Engineer: What surface does the binder cover?

Analyst: A largely hydrophobic patch of strands and adjoining loops on a Cupin 2 conserved barrel domain-containing protein from Paulinella. All structures and outcomes here are computed predictions about that interface, not measurements.

Engineer: The target sequence is MRLTEKWGFSIGKRWGESNEYKYLATDNLLNYPCPQPGHKDNEVLLEKTHFRLERIHLNSNTTPYGQWNSHKESLWLLIIQGNLVVQLHGENDLRSLTSGDNLVITACHHYRVVQTDLDPGTICLGLFWSD

The starting two-helix minibinder is NSEKEAKRAMKRSLMRTYSEVLAELLENRKELRAAGGGNEKQIAFVSQLIDTIKADMKLVAKMQ

Here is the predicted structure of the unmutated complex.
Amino acid sequence: MRLTEKWGFSIGKRWGESNEYKYLATDNLLNYPCPQPGHKDNEVLLEKTHFRLERIHLNSNTTPYGQWNSHKESLWLLIIQGNLVVQLHGENDLRSLTSGDNLVITACHHYRVVQTDLDPGTICLGLFWSD
Amino acid sequence: NSEKEAKRAMKRSLMRTYSEVLAELLENRKELRAAGGGNEKQIAFVSQLIDTIKADMKLVAKMQ
Repeated sequence: MRLTEKWGFSIGKRWGESNEYKYLATDNLLNYPCPQPGHKDNEVLLEKTHFRLERIHLNSNTTPYGQWNSHKESLWLLIIQGNLVVQLHGENDLRSLTSGDNLVITACHHYRVVQTDLDPGTICLGLFWSD
Repeated sequence: NSEKEAKRAMKRSLMRTYSEVLAELLENRKELRAAGGGNEKQIAFVSQLIDTIKADMKLVAKMQ
């Protein structure tokens, strides 16, 4: 039985081991420190059994050619700041995204992050879900 | 064709899921407001997220 889904979630803070350490450092989705070059920061904003909503902040954490990411959940990705270039496995053209653009990556589909912005980085809202 | 139906089914699943996300956020904001003072930053953040989700749902509704 999960007791965290209604109130155990701290907006603006990474989902951790204890909710008493969580606090809202900012009132803005965009006003967070950019991760170091080559890194990303994922923050769970809301999570239930069949979905989670994440704020995703990327700084040059690209996937080398010939390597792929995938996950069991489907992903709806919305760019809220900056630019993102993604390659979906099986497609010849790259998907170039900027603020307000979205991308669906279906469950288990392989993809790679080809390019992100440097500091202040690329910020996305990601909905991961399973039926 | 079956590809078209699969895309429509996925769009419905995504919209249903986002509707649940929105409902949860609205309830969280309501409870933050009911708890009294001291929640202003949390209410502002949740309100921004709600507005973003609503805008994103409009994009999903237009998805081909």

How does L14K+F45M in the binder change affinity?

Analyst: L14, in helix 1, rests against target W76 and W129; F45, in helix 2, against target L24, D27, N28, L29 and L45. Predicted affinity falls sharply, and the variant cannot be placed reliably. Burying a charge or losing the aromatic ring could be responsible.

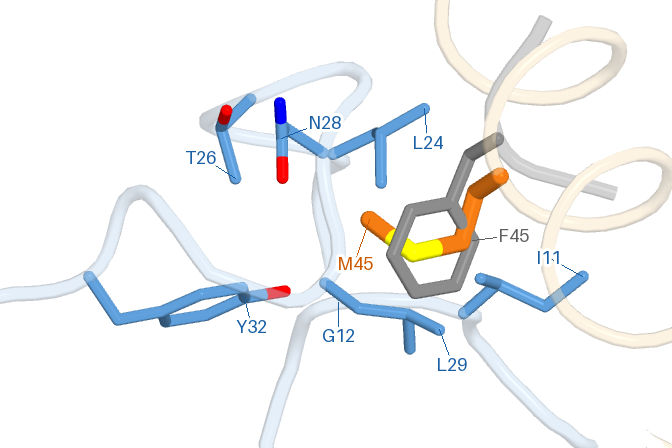
F45M is overlaid on the earlier pose near target L24, N28 and L29, with the old side chain gray, the new orange and target residues blue. Only one of the repeated predictions is pictured each time, with dashes for its possible hydrogen bonds; the discussion ignores those that don't recur across predictions.

Engineer: Does A44Q favour or disfavour binding?

Analyst: A44, in helix 2, only grazes target D27. The mutation is predicted to do neither. Glutamine finds no lasting partner, suggesting a peripheral position.

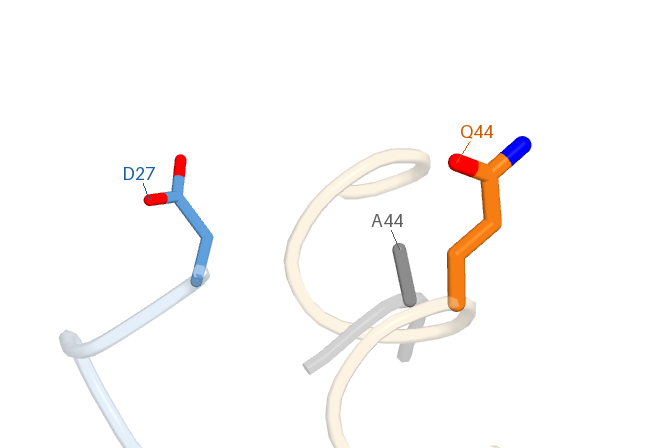
A44Q is shown with target D27.

Engineer: Does binding survive L14F+V46I intact?

Analyst: L14 meets target W76 and W129, while V46, in helix 2, has no consistent contact. No, predicted binding weakens. The binder's placement becomes uncertain; phenylalanine may crowd the tryptophans, though V46I could contribute.

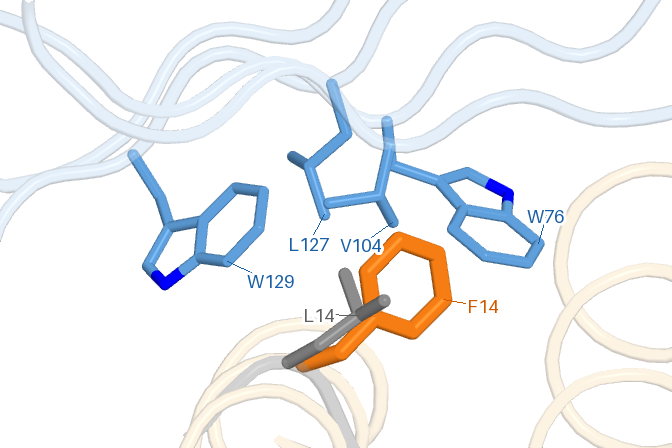
L14F is overlaid on the earlier pose near target W76 and W129.

Engineer: What does M10R+E20K do to affinity?

Analyst: In helix 1, M10 touches target V104 and W129, and E20 hydrogen-bonds to target H50. Predicted affinity drops steeply, with no dependable binding arrangement. Arginine may suit that nonpolar patch poorly, or the charge reversal may disrupt the hydrogen bond.

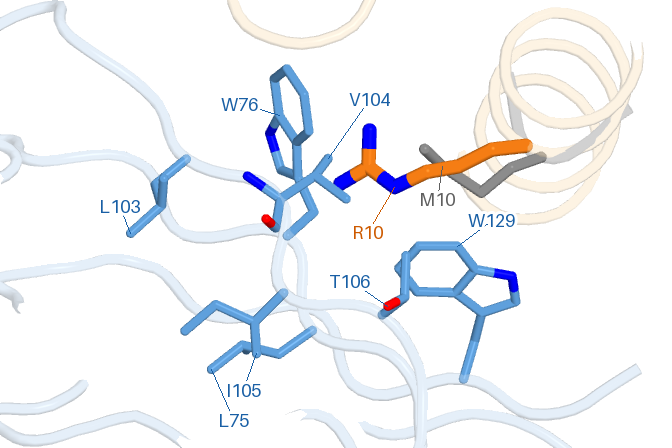
M10R is overlaid on the earlier pose near target V104, T106 and W129.

Engineer: Is L14D alone favourable or unfavourable?

Analyst: It replaces the leucine against target W76 and W129, and strongly disfavours predicted binding. No clear placement emerges, probably because a carboxylate is costly to bury against aromatic rings.

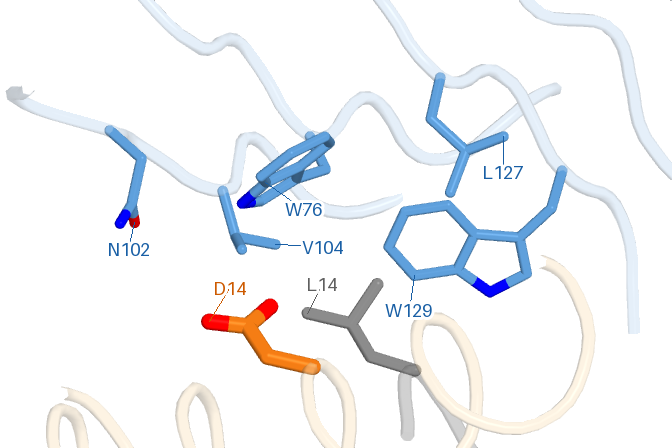
L14D is shown with target W76, L127 and W129.

Engineer: Does binding hold up with Q48L?

Analyst: Q48, in helix 2, touches target N28 and L29 and hydrogen-bonds to the L29 backbone. No, modelled binding weakens. The binder shifts and leucine makes no stable contact, so this loop seems to prefer a polar partner.

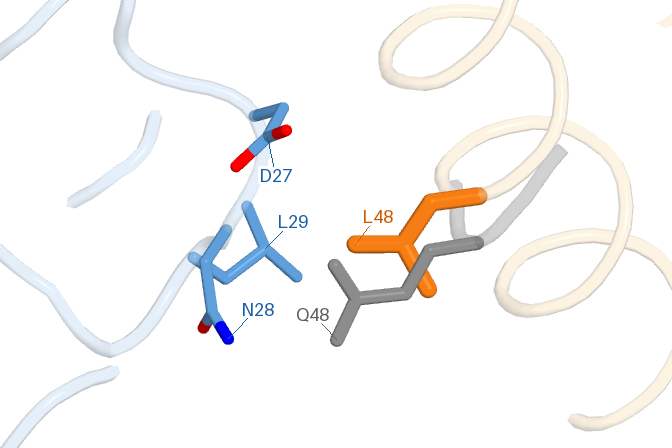
Q48L is shown with target D27, N28 and L29.

Engineer: How does M10I+T52I change affinity?

Analyst: M10 lies on target V104 and W129; T52, in helix 2, skims target L29, L78, I80 and L125. The pair raises predicted affinity and becomes the best design so far. The binder repositions: I10 meets target T106, I52 meets target L24, and binder Y18 hydrogen-bonds to target W76. Better nonpolar packing may help, but neither mutation can be credited alone.

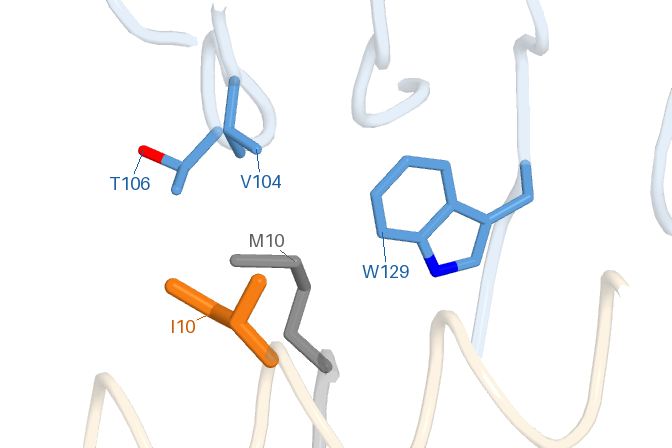
M10I is shown with target V104, T106 and W129.

Engineer: Does K41R+I52E favour or disfavour binding?

Analyst: In helix 2, K41 brushes target N28 and I52 touches target L24. The pair heavily disfavours predicted binding. In a shifted pose, R41 forms a salt bridge with target D27, while E52 lies against target L78. Placing a charge on that leucine may cost more than the bridge returns.

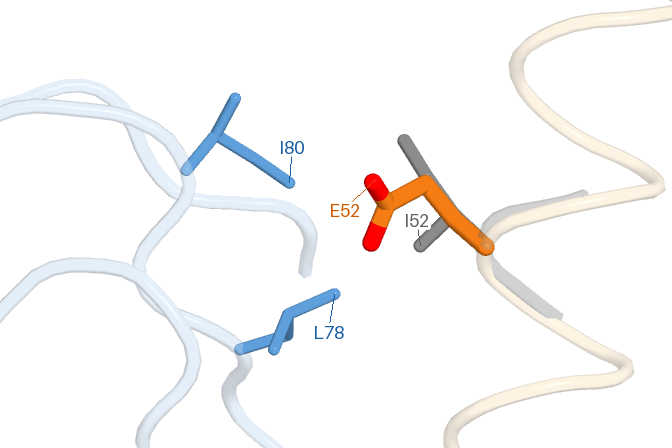
I52E is shown near target L78 and I80, with the old binder overlaid on the new pose.

Engineer: Does binding survive D56G?

Analyst: D56, in helix 2, currently hydrogen-bonds to target Y21. Yes, predicted binding improves greatly, and the mutation is kept. The binder moves, with glycine just brushing target W76. Removing a charged side chain beside hydrophobic surface plausibly lets the helix settle better.

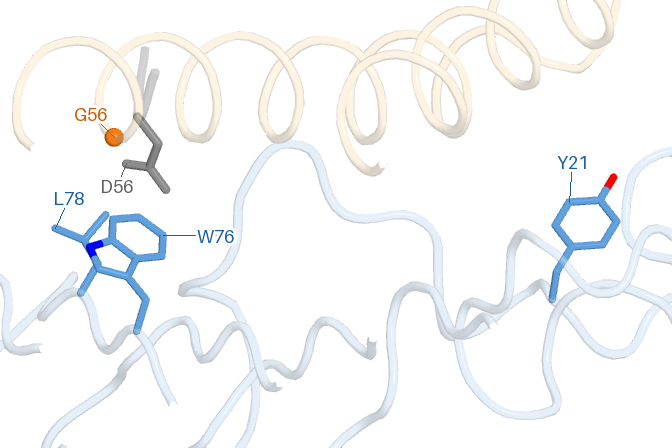
D56G is shown with target Y21, W76 and L78.

Engineer: How does affinity respond to Y18L+E20A?

Analyst: In helix 1, Y18 contacts target W76 and L127, hydrogen-bonding to the former, and E20 hydrogen-bonds to target H50. Predicted affinity rises, so both mutations carry forward. L18 keeps both packing partners, A20 grazes target F51, and binder I53 and V60 gain contacts with target L53 and W76, respectively. Better overall seating may outweigh the lost hydrogen bonds, though each mutation's share is unknown.

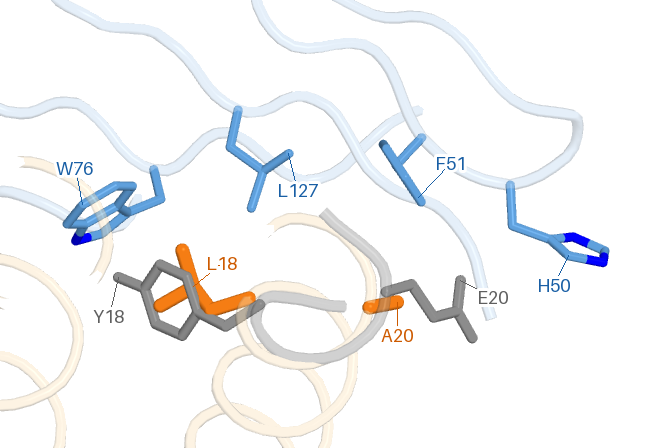
Y18L+E20A is shown with target H50, F51, W76 and L127.

Engineer: Does L59M help or hinder binding?

Analyst: L59, in helix 2, lightly touches target L78, G100 and N102. Predicted binding is about the same, so leucine stays. Methionine rests on L78, apparently adding little.

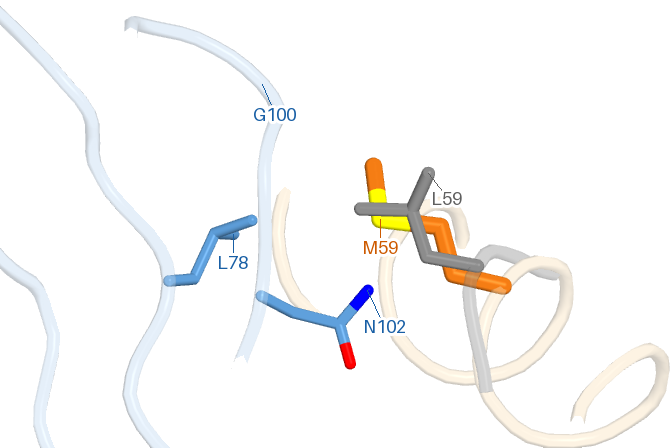
L59M is shown with target L78, G100 and N102.

Engineer: Does binding stay intact with L49M+V60H?

Analyst: In helix 2, L49 contacts target W7, L29 and L45, and V60 contacts target W76. No, it is predicted to weaken. M49 trades W7 for target L53 and L125, H60 hydrogen-bonds to W76, and binder Q48 loses target N28. The new bond may be a poor substitute for nonpolar packing, but either mutation could be responsible.

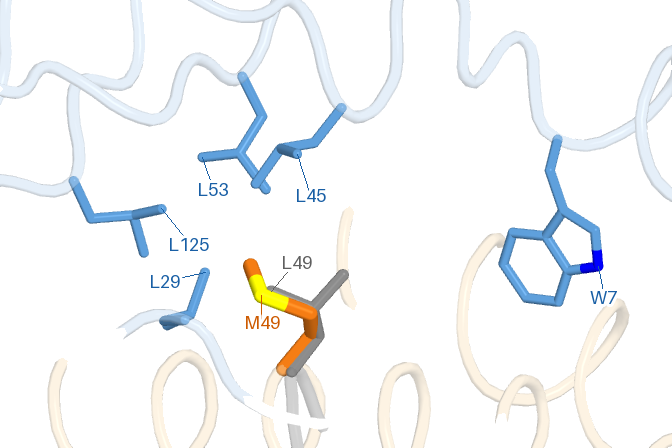
L49M is shown with target W7, L29, L45, L53 and L125.

Engineer: How does I52L change affinity?

Analyst: I52 now sits against target I80. Predicted affinity hardly changes, and isoleucine stays. Leucine meets target L29 instead, seemingly an even exchange of hydrophobic contacts.

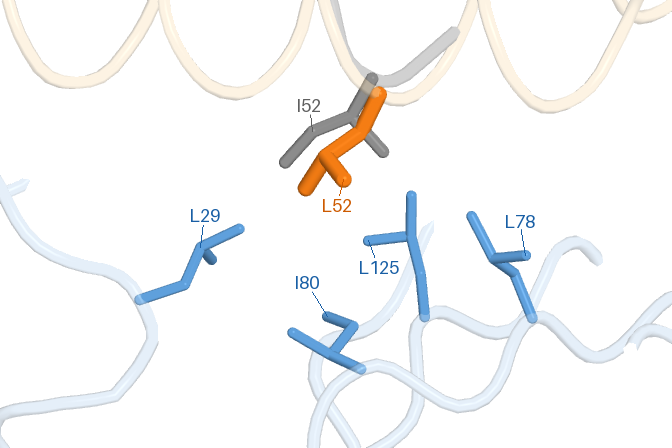
I52L is shown with target L29 and I80.

Engineer: Does S13I+L14V favour or disfavour binding?

Analyst: In helix 1, S13 hydrogen-bonds to target W129 and D131, and L14 lies against target W76 and W129. The pair strongly disfavours modelled binding. I13 touches W129 without either hydrogen bond, while V14 still reaches both tryptophans. The lost bonds are a likely cause, though the smaller valine may also fit loosely.

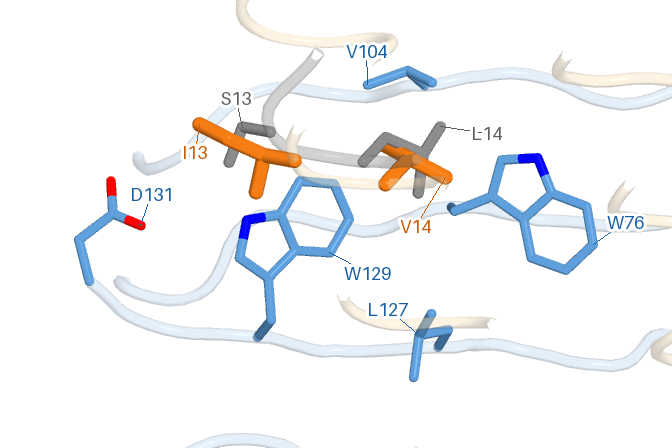
S13I+L14V is shown with target W76, W129 and D131.

Engineer: Does binding withstand V21A+L49I?

Analyst: V21, in helix 1, touches target F51; L49 touches target W7, L29 and L45. Yes, predicted binding is intact but no better, so neither is kept. A21 still reaches F51, and I49 retains L29 and L45. New contacts elsewhere may offset losing W7.

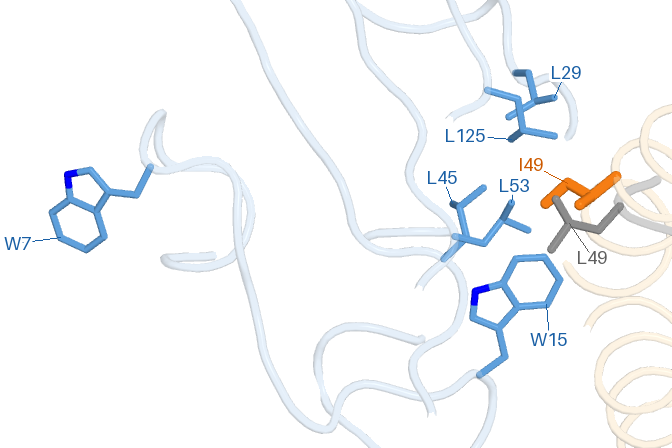
L49I is shown with target W7, L29 and L45.

Engineer: What does K41L do to affinity?

Analyst: K41 now only skims target D27. Expected affinity is about unchanged, and lysine stays. Leucine rests against D27, but a nonpolar group probably gains little from an aspartate.

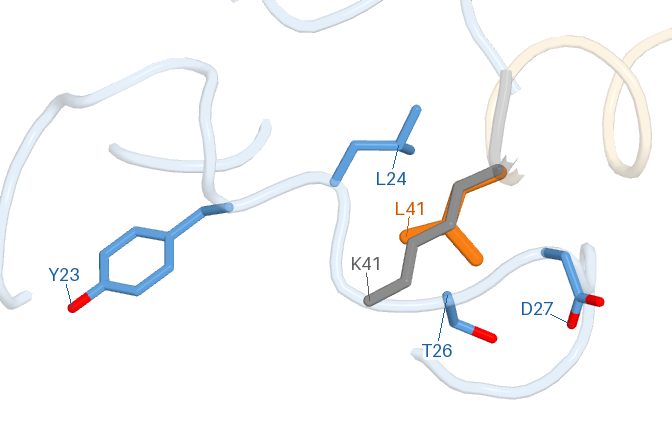
K41L is shown with target T26 and D27.

Engineer: Is E24Y+L49V favourable or unfavourable?

Analyst: E24, in helix 1, contacts target L46 and forms a salt bridge with target K48; L49 contacts target W7, L29 and L45. The pair is predicted to be neutral and is not adopted. Y24 loses the bridge but adds target F51, while V49 keeps only L29. Aromatic packing may balance the losses.

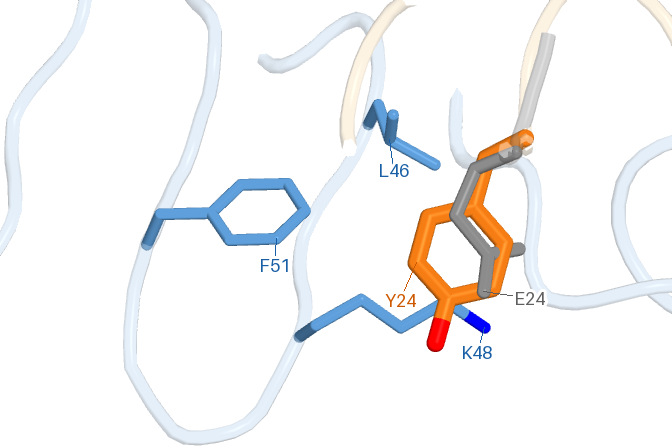
E24Y is shown with target L46, K48 and F51.

Engineer: Which design is best overall?

Analyst: The one carrying M10I+Y18L+E20A+T52I+D56G, predicted to bind far better than the start, with a confidently modelled interface. Its sequence is NSEKEAKRAIKRSLMRTLSAVLAELLENRKELRAAGGGNEKQIAFVSQLIDIIKAGMKLVAKMQ

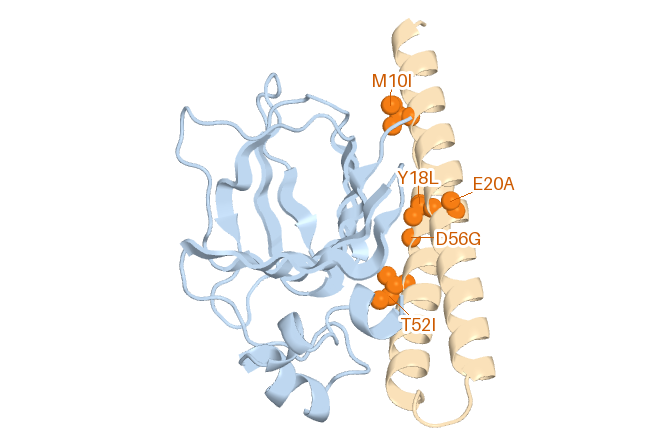
The final complex shows the target in pale blue and the binder in pale orange, with side chains changed from the start as orange spheres.

Engineer: What does this target want from a binder?

Analyst: The predictions favour a hydrophobic face spanning both helices. Binder L14, T17 and L18 together cover target F51, W76, L127 and W129. Binder F45 and L49 cover target W7, L29 and L45, while I52 and V60 reach target I80 and W76. Position 14 does best with leucine among the residues tried, 52 accepts isoleucine or leucine, and 56 strongly prefers glycine to aspartate.

At the rim, they favour hydrogen-bonding side chains: binder S13 for target W129 and D131, and binder Q48 for the target L29 backbone. They argue against losing those bonds and against charge at 14, and, less certainly because the mutations come in pairs, against charge at 10 or 52.